Mutating a minibinder against a major tail protein

The target is the major tail protein from Micromonosporaceae: MTQPMPTAVTTNGTVAVKIVQAIAAPAAPVVTEVNAVSSVDLSCYLTGDGYAAETSENTVEDPRLCSKQIFEARGDFTDTLEITYVFNPASPTDDGARLALPPGTAAFLVTRWAVDSEDAFAASDLVDVIPFEAGIQRKQAPTRNGVHRITQKLFITGPVQRDVAIVGGG

The starting binder has 86 residues: SIYVDLAGYRFELTILRNDDGLPVLRFFNEEERLIVKIEALEFDDELYYEVVLRPADTNYVIRHAEVDTFDEAMRRAREVVREVLQ

Predicted starting complex, target first:
Amino acid sequence: MTQPMPTAVTTNGTVAVKIVQAIAAPAAPVVTEVNAVSSVDLSCYLTGDGYAAETSENTVEDPRLCSKQIFEARGDFTDTLEITYVFNPASPTDDGARLALPPGTAAFLVTRWAVDSEDAFAASDLVDVIPFEAGIQRKQAPTRNGVHRITQKLFITGPVQRDVAIVGGG
Amino acid sequence: SIYVDLAGYRFELTILRNDDGLPVLRFFNEEERLIVKIEALEFDDELYYEVVLRPADTNYVIRHAEVDTFDEAMRRAREVVREVLQ
């Protein structure tokens, strides 16, 4: 029996990630909030594997089946993201990610998946909206023939909205 | 059960392992429904410690710190409990 192959979108160039300073209703982000002048597009700063969500709880080494703590530890939650991005302190126009993410920065991360990353965020786009507070910027040790990179945790500080539509502000 | 005092509040300690096999200390206060988590992590072959205070029923982070030693992590854990509960 032959079934048609589902259409797939490759991951290269199809994830857009933006730092947005203010969103009044995260479940219905307005296009003018997402594209505000203060927003910072991270998409081209992030390394190819530079966006990782962490599950908030790990499994217990010796769990008891009746333990409520094991049930909670199964972790339907994420409490941090880890991002890795390029930086260039000698060239501010090439340093936008580092400059936007000093430790303690509180903002929203808006992500759009499986759509060409060069397309501007627009009304009806499905996005995830993640409130965060930035952790410490950790410079990676230099590698031969590599680029200078920072790894940084973003601590999730409120409810995450997934697959919400950007609302046209008019 | 192992219980630890953090800033005058009683927490139940559970020791877990993260995906890299490093220890995670989870402190749970049942009355306040509050978790403090100290997770050992590695960056560039050096250990550091992440401290998170959050509600037990969500993973929204109320307080966080990243420190270089376990002693600092324990001090920060007590500080965040004090800031939130006192």

The binder lays its strands and loops across a site that includes target I136, the stretch from R138 to A141, and a strand bearing K153 and F155. Other contacts reach target T59 to E61. All structures and outcomes here are computed rather than measured, with each effect coming from a comparison of predicted interfaces. Every step mutates the best binder so far, called the reference.

Step 1. What does D44N/I62L do? Binder D44, in a loop, hydrogen bonds to the backbone of target A141, while I62 has no steady contact.

Prediction: The pair is advantageous and becomes the reference. N44 keeps the bond, rests against target A141 and adds a bond to the backbone of K139. L62 stays out of contact. An amide can donate hydrogen bonds as well as accept them, which may suit exposed backbone, though this step does not separate the mutations.

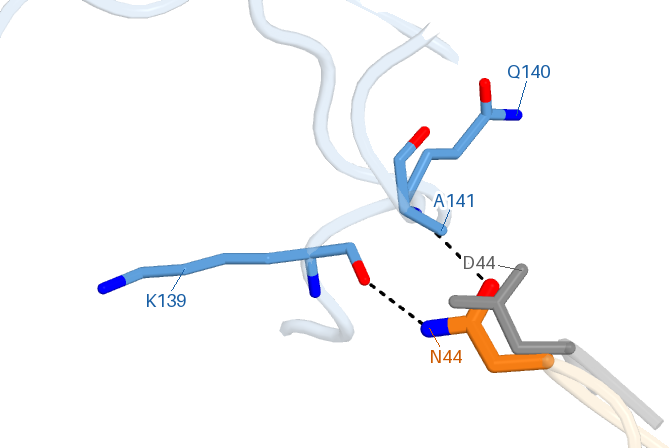
D44N beside target K139, Q140 and A141, with the old side chain gray, the new one orange and target residues blue. Here and below, any dashes link polar atoms that lie close in one sampled model; the description keeps to bonds found in a majority of the models.

Step 2. How does R26K/F43K/Y48L/E66L fare? On the binder's strands, R26 grazes target E72, F43 lies against target R138 to Q140 and T151, and Y48 leans on R138. Binder E66 forms a salt bridge with that arginine, bonds to the backbone of target I136 and touches F155.

Prediction: It is severely damaging, and the binder cannot be placed reliably. Changing three partners of target R138 at once is a plausible cause.

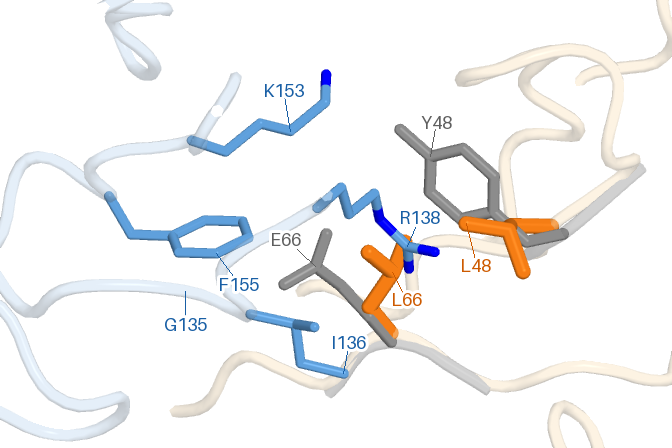
E66L and Y48L overlaid on the earlier pose, near target I136, R138 and F155.

Step 3. What about R17S/K37W? Both are strand positions, where binder R17 forms a salt bridge with target E61 and binder K37 hydrogen bonds to target N58.

Prediction: The variant ranks far lower, with no trustworthy arrangement to inspect. Lost polar contacts or the bulk of tryptophan could be responsible.

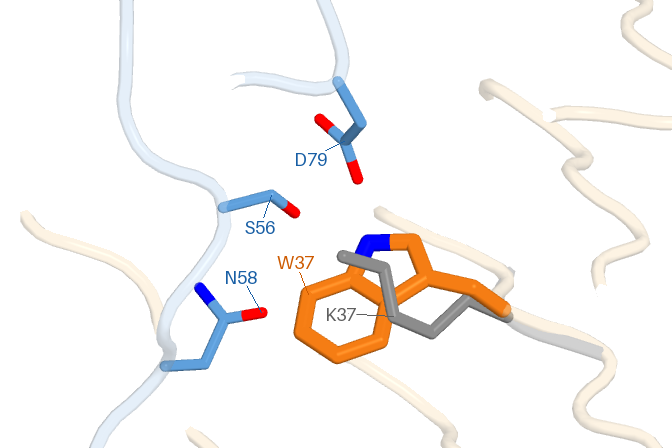
K37W overlaid on the earlier pose, near target S56, N58 and D79.

Step 4. What happens with K37R alone, which changes the lysine bonded to target N58 but keeps its charge?

Prediction: It is tolerated, ranking about level, and is not carried forward. R37 now meets target S56 and pairs with target D79, as does binder R54, while binder R17 stops packing against target E61. The gains and losses may cancel.

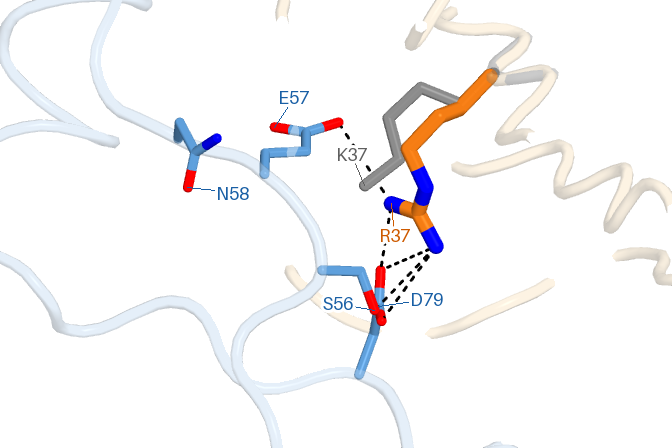
K37R with target S56, N58 and D79.

Step 5. Where does R17H/Y60K rank? Binder R17 pairs with target E61, and the loop residue Y60 covers target T157, G158 and P159.

Prediction: Lower than the reference. H17 only brushes target T59 and E61, and K60 no longer reaches target P159. Losing either the salt bridge or the ring against proline could explain the drop.

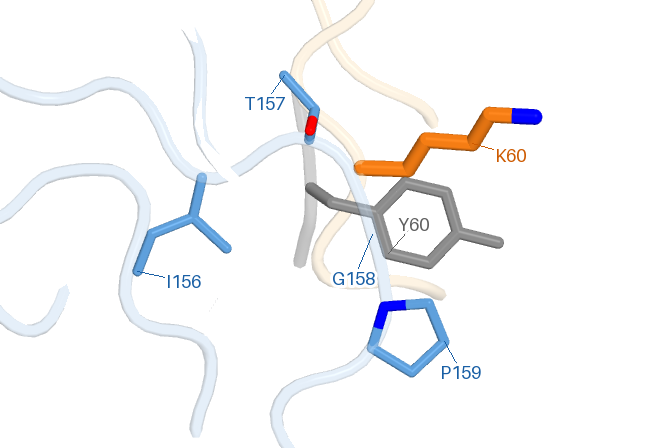
Y60K beside target T157, G158 and P159.

Step 6. What follows from F43V/Y48F? Both binder rings touch target R138, and F43 also spans target K139, Q140 and T151.

Prediction: The pair is very harmful. The binder shifts, and its E50 loses a salt bridge to target K153. F48 still meets target R138, but V43 keeps only R138 and T151. Valine may be too small for this patch, although the missing tyrosine hydroxyl could also matter.

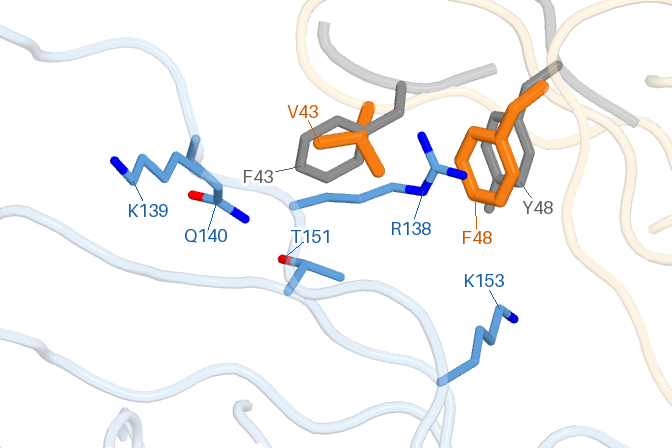
F43V and Y48F with target R138 to Q140, T151 and K153.

Step 7. How about Y48R/Y60S, replacing the tyrosines that lie against target R138 and target T157 to P159?

Prediction: This ranks far lower. R48 puts a positive charge beside target R138, and S60 trades the ring's packing for a hydrogen bond to the backbone of target T157. Repulsion and lost contact area are both likely costs.

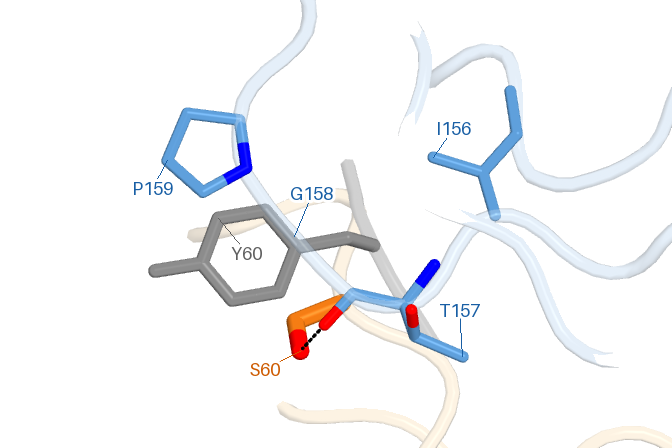
Y60S beside target I156 to P159.

Step 8. What does L16E/K37R change? Binder L16, on a strand, sits against target N58 and V60, and binder K37 bonds to that same N58.

Prediction: The combination is strongly damaging. The binder moves, leaving neither new residue in steady contact. Since K37R alone is tolerated, suspicion falls on L16E, which puts a charge where leucine met a nonpolar valine.

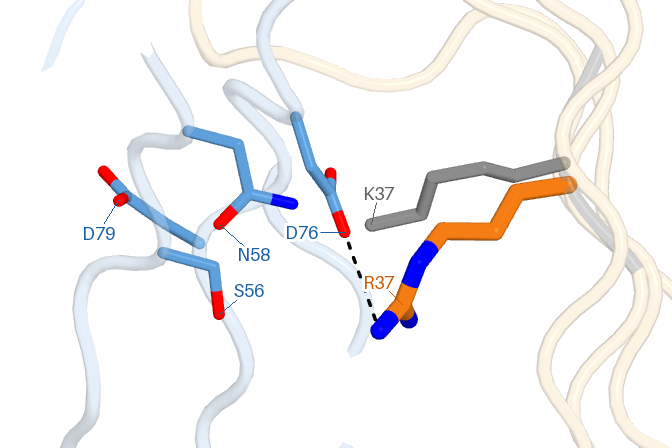
K37R with target S56, N58, D76 and D79.

Step 9. What comes of L16N/I35H/L41W/E66Q? Among these binder strand residues, L16 touches target N58 and V60, I35 has no steady partner, L41 grazes target K153, and E66 engages target I136, R138 and F155.

Prediction: The set is harmful. In a shifted pose, N16 and H35 make no lasting contact and W41 still only grazes. Q66 keeps the backbone bond and packing but loses the salt bridge to target R138. That loss and the missing L16 contacts are reasonable suspects.

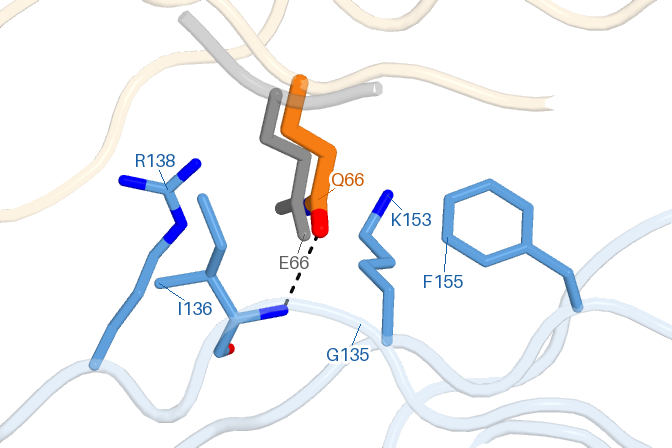
E66Q with target I136, R138 and F155.

Step 10. How does I15H/L16E/K37T/H64M compare? Binder I15 skims target E61, while L16 and K37 both meet target N58. On another strand, binder H64 bonds to target E133 and rests on F155.

Prediction: It ranks far lower, and the placement is too uncertain to read contacts from. L16E again appears in a steep drop, but removing the hydrogen bonding groups of K37 and H64 may contribute.

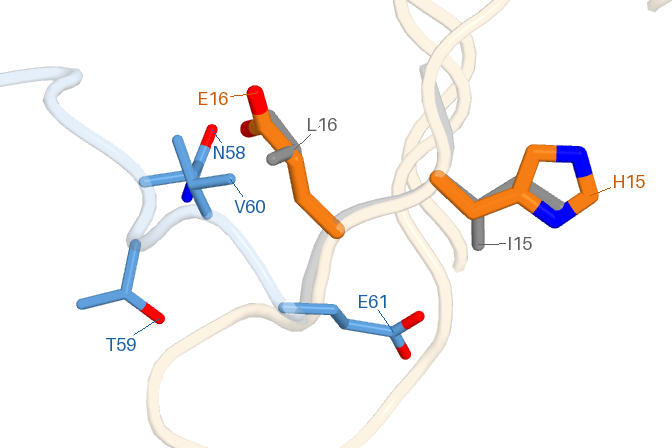
L16E and I15H overlaid on the earlier pose, near target N58 to E61.

Step 11. What is the effect of R54K, at a strand position that only lightly touches target D79?

Prediction: It is helpful and joins the reference. K54 merely brushes target D76 to T78, but binder R26 gains a salt bridge to target D76, and binder N59 makes a backbone-to-backbone bond with target D79. The benefit may be indirect, with the smaller side chain letting nearby residues settle.

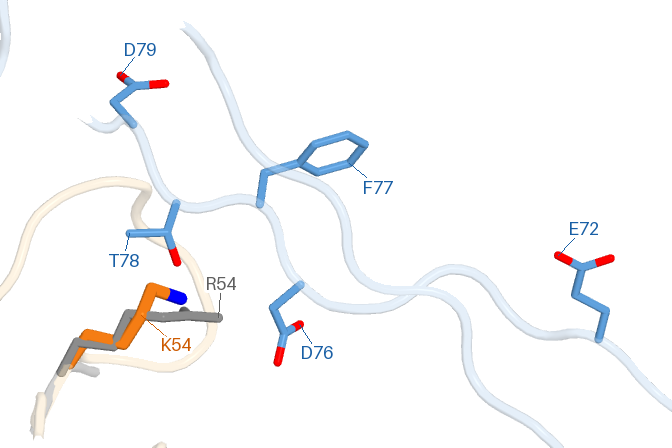
R54K near target E72 and D76 to D79.

Step 12. What does F28V/K37R/E42P/P55D do? Binder K37 now bonds to target N58 and T78, and the other three strand positions have no steady contact.

Prediction: The variant ranks higher, and all four mutations are kept. The binder repositions, with R37 bonding to target S56 and both R37 and K54 pairing with target D79. The two contacts gained elsewhere in step 11 disappear, as does a close approach between the like charges of binder D19 and target E54. V28, P42 and D55 stay out of contact. Better charge matching may help, but K37R makes similar contacts in step 4 without a gain, so no single mutation earns the credit.

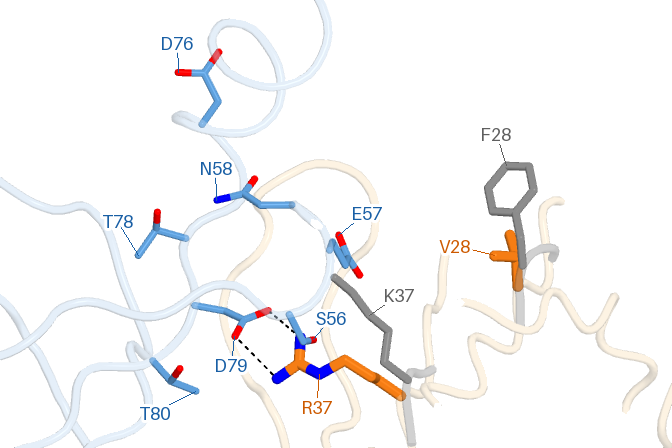
K37R and F28V with target S56, N58, T78 and D79.

Step 13. And V28L/F43H/E50A/L62I? Binder V28 and L62 lack steady contacts, F43 covers target R138 to Q140 and T151, and E50 pairs with target K153 while touching F155.

Prediction: Together they are damaging. H43 bonds to the backbone of target K139 but loses T151, and A50 touches target K153 with no charge to offer. L28 and I62 remain out of contact. Reduced packing and the lost salt bridge are the likeliest causes.

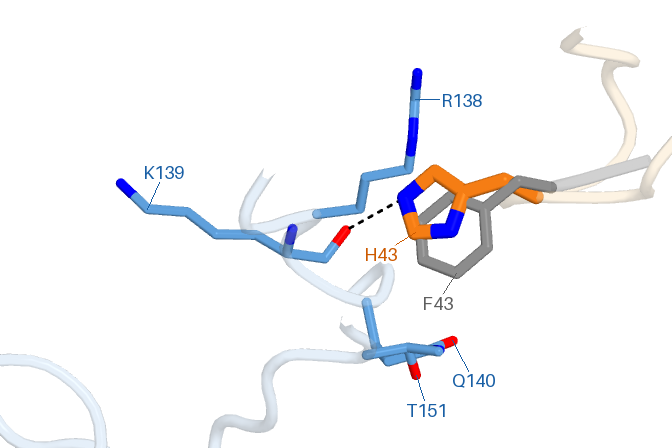
F43H with target R138 to Q140 and T151.

Step 14. What if N44D restores the original aspartate? Binder N44 bonds to the backbone of target K139 and A141 and nestles against Q140 and A141.

Prediction: The reversal is harmful, so N44 stays. D44 retains only the bond to target A141. This isolates position 44 and supports the idea that the amide's hydrogen bond donor matters in step 1.

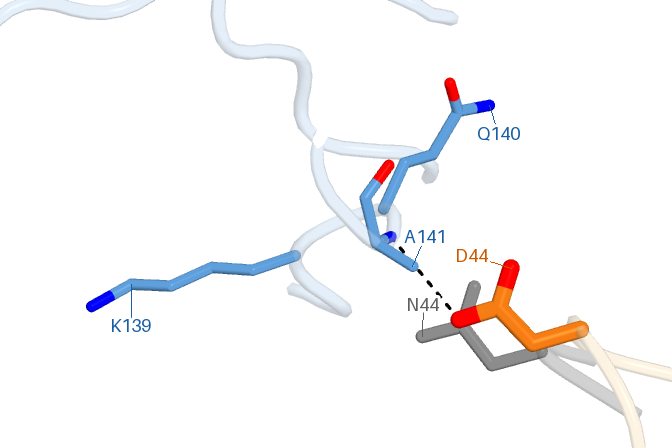
N44D beside target K139, Q140 and A141.

Step 15. How does D19E/Y48K turn out? Binder D19 is a loop residue with no steady contact, and Y48 leans on target R138.

Prediction: It ranks far below the reference. E19 still has no partner, K48 meets target I136 instead, and the binder shifts so that F43 loses target K139, Q140 and T151. As in step 7, a positive charge near target R138 seems a poor match.

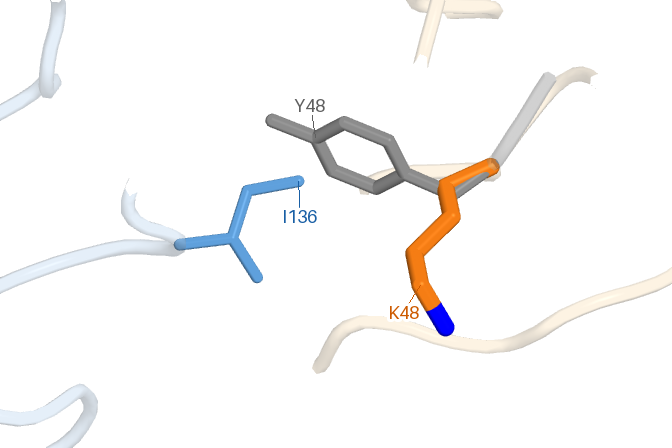
Y48K beside target I136, with the old binder overlaid on the new pose.

The best design is the one from step 12, which carries F28V/K37R/E42P/D44N/R54K/P55D/I62L. It ranks far higher than the start, and its interface is predicted with confidence.

Its sequence is: SIYVDLAGYRFELTILRNDDGLPVLRFVNEEERLIVRIEALPFNDELYYEVVLKDADTNYVLRHAEVDTFDEAMRRAREVVREVLQ

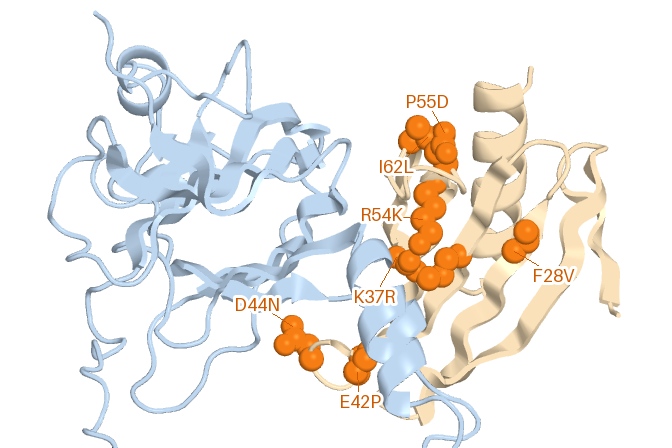
The final complex, with the target pale blue, the binder pale orange and side chains that differ from the start as orange spheres.

The predictions favor a binder that surrounds target R138 with aromatic rings at positions 43 and 48 and a carboxylate at 66. Next to these, the asparagine at binder position 44 bonds to the target's backbone and outranks aspartate. Binder E50, V52, V61 and H64 gather around target F155, with E50 also pairing with target K153 and H64 bonding to target E133. Binder Y60 lays a ring across target T157 to P159. Facing target D79, the best design offers positive charges at 37 and 54, with lysine preferred to arginine at 54.

The predictions disfavor a positive charge at binder position 48, smaller or more polar replacements for F43 and Y60, and removal of the acids at 50 and 66. Polar replacements for L16 also fare poorly in the earlier pose, although that leucine is not among the final design's main contacts. Most of these warnings come from combined mutations, so they are less certain than the preferences for N44 and K54.